The target was a PRC-barrel domain-containing protein from Acidimicrobium ferrooxidans.

Target sequence: MIAMAWLVNERGRVLGTLDAAGPVIWHTEDSHGLLISTPIALWSGLGELGDALALALDRNGLVRSTVRLHPWRPRLVVAPWRIVVLPRALWHDAPPSAGDRLEVRR

Starting binder: SGKSTIVAFGDGTPPADPDETERILERLLERLERALREGEPFGPFTREELERLIRSARERLADMRRRRRA

Computed backbone of the complex, before any changes:
């Protein structure tokens, strides 16, 4: 179990709380995102509820790309530095997009 | 509620540079191709899922190499 972190945008707004993990079975508790400290992750949607958004971050916190993660569809996520995964509850109203600058704050 | 499985690939730390990311992706591709070729399991993925992931990895590697050469 890894200590939680906060995802913050460039205006200082907290977008959500992140749990950090290595090889992980992700629960669908929609209140937290996931911080993956490796640049590569594989997603398996084995009958999972809802969508998620993977953010490919560089070391300056810039979102270089995003990948929609869908149930029943495998996806490869490659980032310059780290990956943040946000369940739909954390991106539906104003999801981050490529070009946004974010900070993972502990 | 359901679950999703995410397989983080690498050594658990962020890469020092883009060349390290490329090497990690190359290693992943080798592992996926071996799994498909030898019929060995890799994570929770079916054969069809492995084929899709291999195509994605090859495309991404090609893009990274192209950007490096430019």
């Amino acid at each position: 179990m890894i200590a939680m972190a906060w995802l913050v945008n460039e205006r200082g707004r907290v977008l959500g709380t992140l749990d950090a993990a290595g090889p992980v079975i992700w629960h669908t508790e929609d209140s937290h995102g996931l911080l993956i400290s490796t640049p590569i992750a594989l997603w398996s949607g084995l009958g999972e509820l809802g969508d998620a958004l993977a953010l490919a971050l560089d070391r300056n916190g810039l979102v270089r790309s995003t990948v929609r993660l869908h149930p029943w569809r495998p996806r490869l996520v490659v980032a310059p530095w780290r990956i943040v995964v946000l369940p739909r509850a954390l991106w539906h109203d104003a999801p981050p997009s490529a070009g946004d600058r974010l900070e993972v704050r502990r | 509620s359901g679950k999703s499985t995410i397989v983080a690939f690498g050594d658990g730390t962020p890469p020092a540079d883009p060349d390290e990311t490329e090497r990690i992706l190359e290693r992943l591709l080798e592992r996926l191709e071996r799994a498909l070729r030898e019929g060995e399991p890799f994570g929770p993925f079916t054969r069809e899922e492995l084929e899709r992931l291999i195509r994605s990895a090859r495309e991404r590697l090609a893009d990274m190499r192209r950007r490096r050469r430019a």

All structures and binding outcomes here were computed, not measured.

The first variant made two swaps in the binder, Phe9→Val and Arg60→Thr. Loop residue Phe9 had packed against target Ile40 and shared a backbone hydrogen bond with it, while Arg60, in the second helix, had rested on target Val78. Predicted binding was essentially unchanged, and the starting design stayed the reference. Both replacements kept those contacts, suggesting that smaller, branched side chains sufficed.

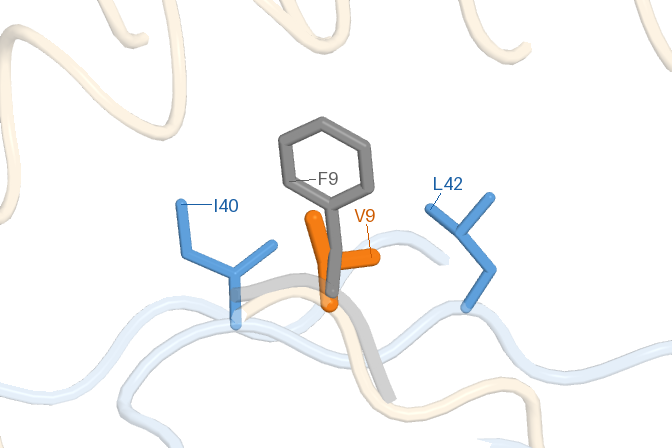
Phe9→Val beside target Ile40 and Leu42, with the old side chain gray, the new one orange and target residues blue. The close-ups each come from a single predicted structure, whose polar contacts are dashed; the discussion ignores those that don't recur across predictions.

Next came Pro15→Leu in the loop and Arg52→Lys in the second helix. The proline had lain against target Pro39 and Trp81, the arginine against target Pro74, near the like-charged Arg73. Predicted binding was far weaker. Lys52 still reached Pro74, but Leu15 lost Trp81, and binder Pro14 lost target Ser37 and Arg82. Proline's rigid ring may have held this loop in shape.

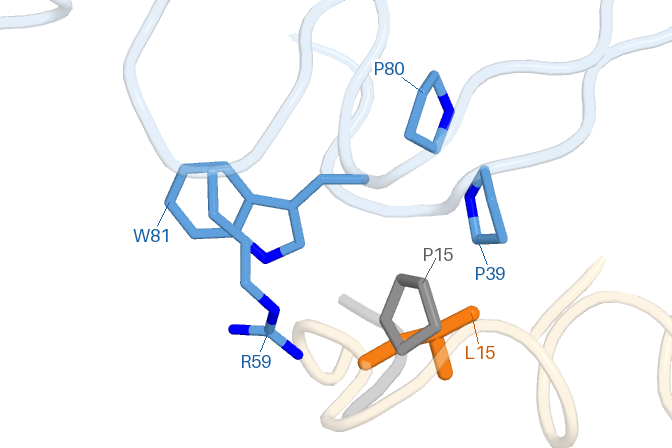
Pro15→Leu with target Pro39, Arg59, Pro80 and Trp81.

Glu49→Asp and Ser56→Asp altered second-helix residues that had touched target Pro74 and Leu76, respectively. The pair was expected neither to help nor to hurt, and was not kept. Each aspartate preserved its predecessor's contact, so both sites appeared to tolerate a short acidic side chain.

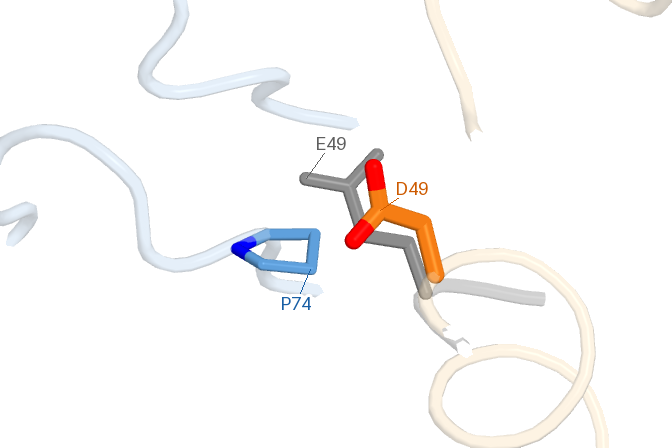
Glu49→Asp beside target Pro74.

Lys3→Phe, in the binder's strand, was paired with Asp11→Leu in the loop. Lys3 had contacted target Ile25, His27 and Glu48; Asp11 had only grazed target Thr38. These swaps were expected to hurt. Phe3 made backbone hydrogen bonds with target Glu48 and Leu49, and Leu11 reached target Pro23. However, the Ile25 contact disappeared, as did binder Ile6's backbone bond to target Val24, perhaps reflecting a poorly seated strand.

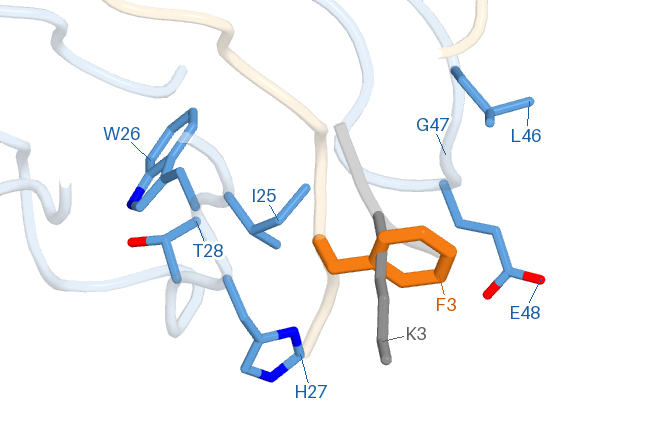
Lys3→Phe with nearby target residues, including Ile25, His27 and Glu48.

Pro14→Glu and Pro15→Val replaced adjacent loop prolines, which together had covered target Ser37, Pro39, Trp81 and Arg82. The result was much weaker predicted binding. Glu14 formed a salt bridge with Arg82 but lost Ser37, and Val15 retained only Pro39. The new charge pair apparently could not make up for the prolines' shape and stiffness.

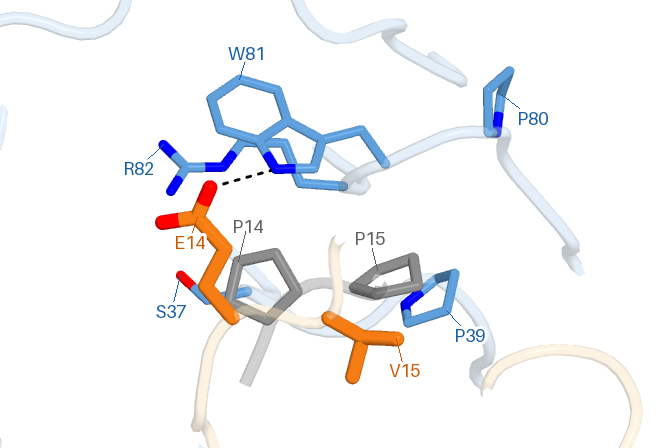
Pro14→Glu and Pro15→Val with target Ser37, Pro39, Trp81 and Arg82.

Thr21→Trp and Ser56→Phe put an aromatic residue on each helix, where the threonine had met target Pro39 and the serine target Leu76. Predicted binding weakened sharply. The variant could not be placed reliably on the target, leaving its contacts unknown. Crowding by either large ring was a plausible cause.

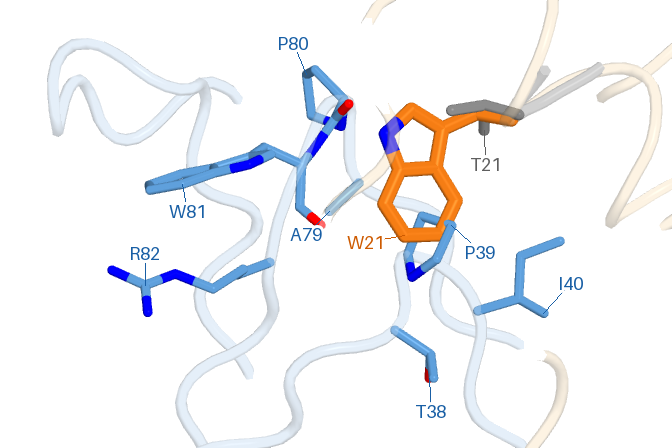
Thr21→Trp, overlaid on the reference pose, with target residues including Pro39, Ile40 and Trp81.

Near the binder's N-terminus, Gly2→Pro accompanied Ser4→Gly. Gly2 had brushed target His27, Thr28 and Glu48, while strand residue Ser4 had paired with the backbone of target Trp26 and contacted Trp43 and Glu48. Predicted binding was stronger, and this variant became the reference. Both new residues touched the target only lightly, though binder Leu53 gained target Leu42. That contact had also appeared in unimproved variants, so it hardly explained the gain. Proline's stiffness or glycine's freedom may have helped the strand settle.

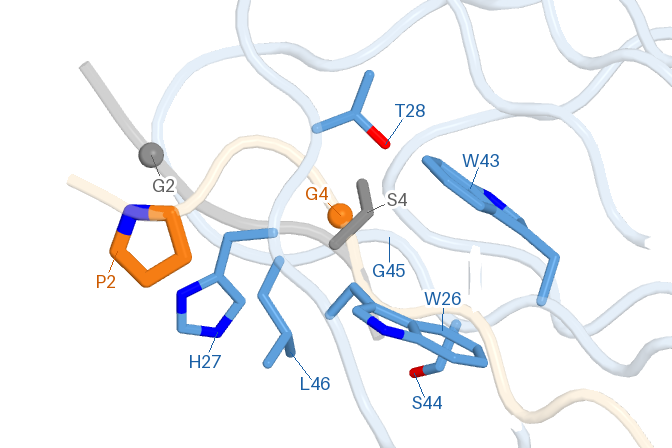
Ser4→Gly and Gly2→Pro with target residues including Trp26, His27 and Trp43.

On that reference, Ala8→Met and Ala16→Tyr enlarged two small residues. Ala8, in the strand, had skimmed a target patch including Gly22, Pro23 and Ile36; Ala16, in the loop, had just reached target Arg59. The variant was predicted to bind more weakly. Met8 packed against target Ala21 and Ile36, Tyr16 added nothing, and binder Ile6 lost target Val85. Extra bulk may have nudged the strand aside.

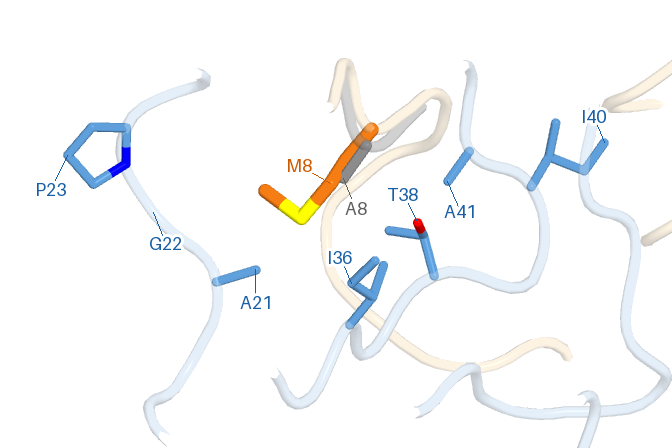
Ala8→Met with target residues including Ala21, Pro23 and Ile36.

Phe9→Glu and Pro15→Asp introduced acids where the loop had packed against target Ile40, Pro39 and Trp81. Together they were expected to hurt badly. No dependable bound arrangement emerged. Burying charges against these nonpolar residues would probably have cost hydration with little in return.

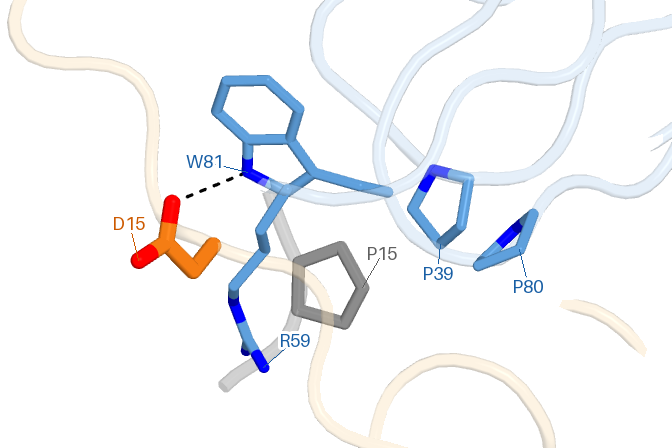
Pro15→Asp with target Pro39, Arg59, Pro80 and Trp81.

Another variant combined Pro2→Asn with Phe9→Gln. Pro2 had sat loosely by target His27 and Leu46 through Glu48, and Phe9 against target Ile40. Binding was predicted to be far weaker, and the pose was too uncertain to read. Since valine had been tolerated at position 9, lost hydrophobicity was a reasonable suspect, although removing Pro2 could also have mattered.

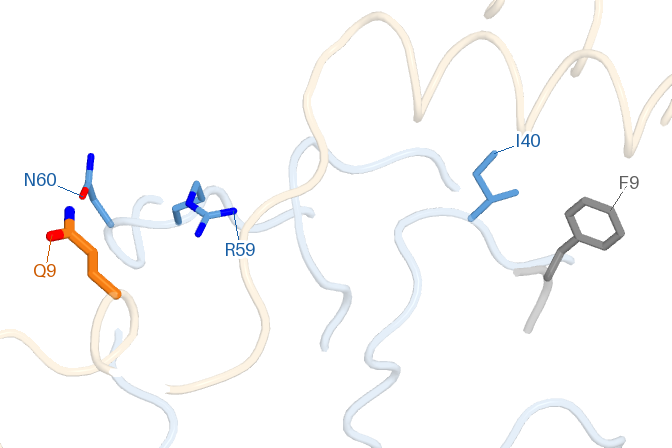
Phe9→Gln, overlaid on the reference pose, with target Ile40, Arg59 and Asn60.

Ala8→Asn and Ala16→Leu revisited the alanines that had lightly touched the target's Gly22 patch and Arg59. Predicted binding fell steeply. Asn8 hydrogen-bonded to target Gly22 and Pro23, and Leu16's backbone to Arg59, but binder Phe9 lost both its backbone bond and its packing with target Ile40. Binder Ile6 again lost target Val85. The new bonds may have drawn the strand's end out of position.

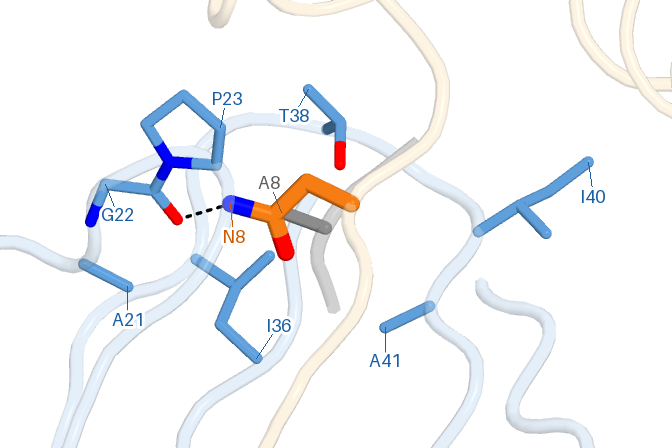
Ala8→Asn with target residues including Gly22, Pro23 and Ile40.

Phe42→Leu, in the loop between the helices, came with Glu49→Gln. Binder Phe42 had leaned on target Leu42, and Glu49 on target Pro74. This combination was expected to hurt. Gln49 kept Pro74 and hydrogen-bonded to the backbone of target Ser44, but the new leucine made no lasting target contact. It probably lacked the ring's reach.

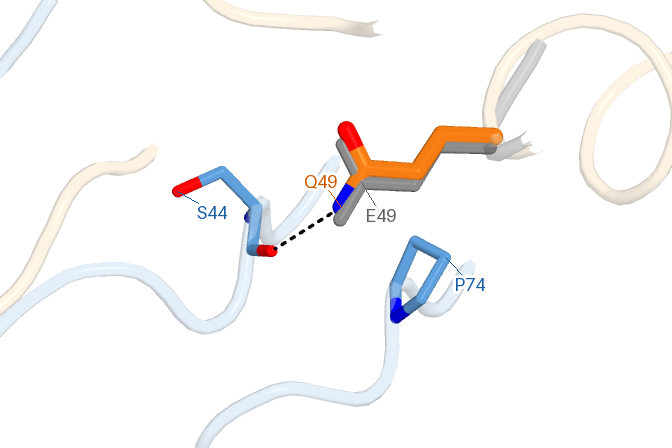
Glu49→Gln with target Ser44 and Pro74.

In the first helix, Ile24→Ala and Leu28→Phe redistributed bulk. Ile24 had covered target Pro39 and Ile40, and Leu28 target Leu42. Predicted binding came out much weaker. Phe28 spanned target Ile40, Leu42 and Leu76, yet Ala24 scarcely reached Ile40, and the second helix lost contacts with target Pro74 and Leu76. The alanine may have left a hollow, or the ring may have displaced the neighboring helix.

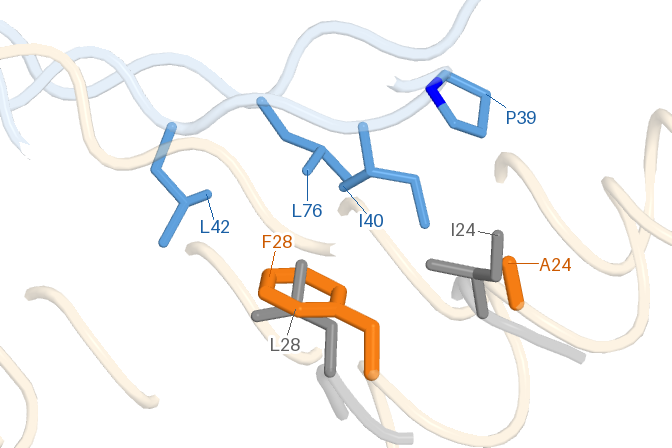
Leu28→Phe and Ile24→Ala with target Pro39, Ile40, Leu42 and Leu76.

Phe42→Leu was then tried with Arg60→Gln, changing the binder's contacts with target Leu42 and Val78, respectively. The swaps were expected to hurt greatly. Gln60 held on to Val78, whereas the new leucine again lacked a steady partner. Binder Phe45 also lost target Trp43, and Ser56 lost target Leu76, suggesting a wider loosening of the packing.

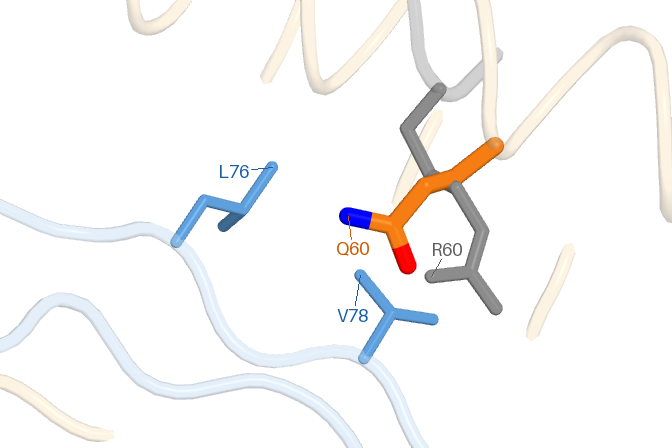
Arg60→Gln with target Leu76 and Val78.

Thr13→Gln and Leu28→Ile changed a loop residue that had grazed target Ser37 through Pro39 and a helix residue that had rested on target Leu42. Far weaker binding was predicted. Ile28 met target Ile40 instead, Gln13 only brushed Ser37, and binder Pro14 lost target Ser37 and Arg82. Like phenylalanine before it, isoleucine may have been the wrong shape for position 28, though neither swap was tested alone.

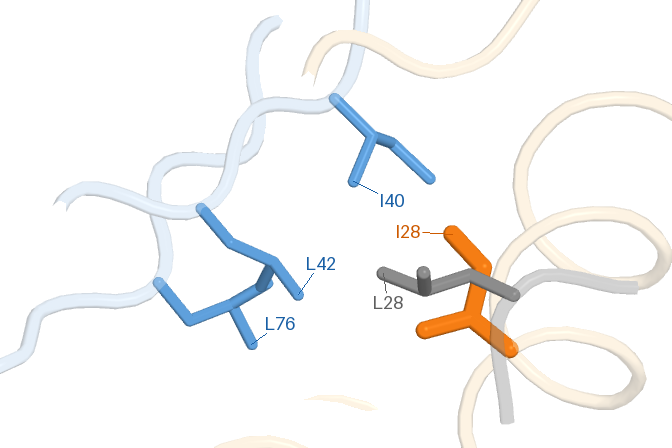
Leu28→Ile with target Ile40, Leu42 and Leu76.

Two loop swaps followed, Thr13→Arg and Pro41→Glu. Thr13 had made only glancing contact with target Ser37, Thr38 and Pro39, and binder Pro41 had no consistent target partner. The pair was expected to help, and the variant became the reference. Arg13 brushed the same residues and Glu41 stayed off the interface, so the contacts did not explain the improvement. Altered loop preferences or longer-range electrostatics were possibilities.

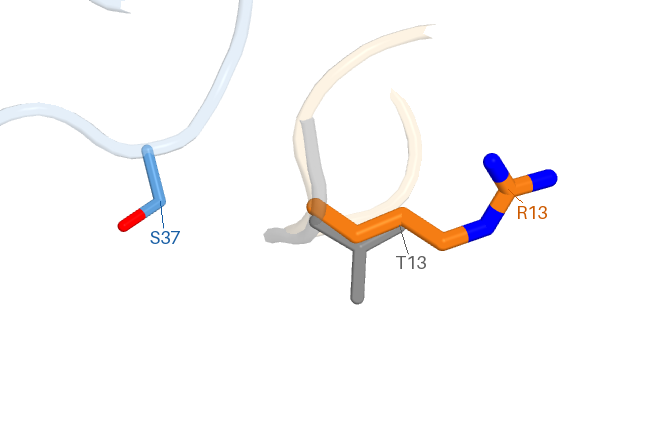
Thr13→Arg beside target Ser37.

Val7→Ala was combined with Phe42→Leu. Both old residues had engaged target Leu42, Val7 through the strand's backbone and Phe42 through packing. Predicted binding was weaker than the reference's. Ala7 kept the backbone bond, but the new leucine once more lost contact, and binder Arg52 lost target Pro74. The missing ring was the likeliest common cause in the three Phe42→Leu variants, although each carried a second swap.

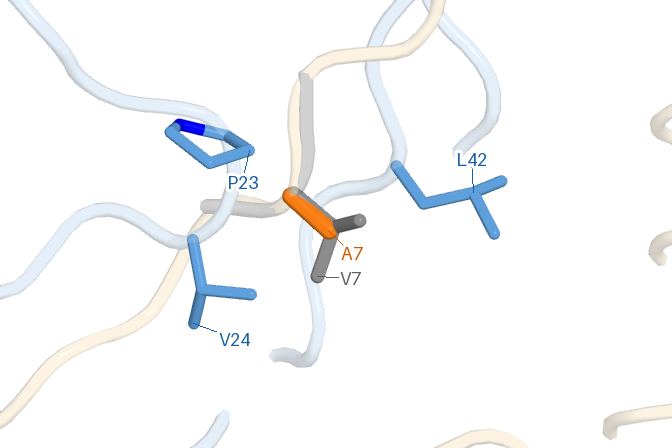
Val7→Ala with target Pro23, Val24 and Leu42.

The best design carried Gly2→Pro, Ser4→Gly, Thr13→Arg and Pro41→Glu. Its predicted binding was far stronger than the start's, and its interface was modelled with confidence.

Final binder: SPKGTIVAFGDGRPPADPDETERILERLLERLERALREGEEFGPFTREELERLIRSARERLADMRRRRRA

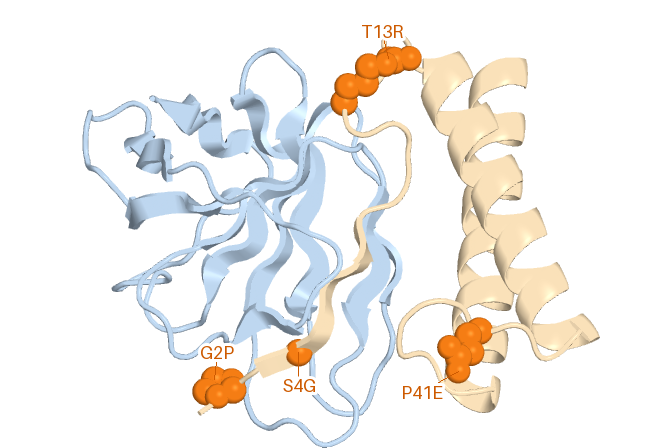
The final complex, with the target pale blue, the binder pale orange and side chains that differ from the start as orange spheres.

Overall, the predictions favored a binder whose residues 4 to 7 and 9 made backbone bonds with target Trp26, Ser44, Val24, Leu42 and Ile40. Around that strand, they favored a small Ala8, a nonpolar phenylalanine or valine at position 9, and Pro14 and Pro15 against target Trp81, followed by a small Ala16. The target's hydrophobic Pro39, Ile40, Leu42 and Leu76 were best covered by the binder's aliphatic Ile24, Leu25, Leu28 and Leu53 and aromatic Phe42 and Phe45, while binder positions 49, 56 and 60 tolerated some short polar replacements.

Because swaps came in pairs, single-position preferences remained inferences. With that caution, the predictions favored avoiding polar residues at binder position 9, large rings at 21 and 56, replacements for Pro15, Leu28 or Phe42, and new hydrogen bonds or salt bridges gained at the expense of existing packing.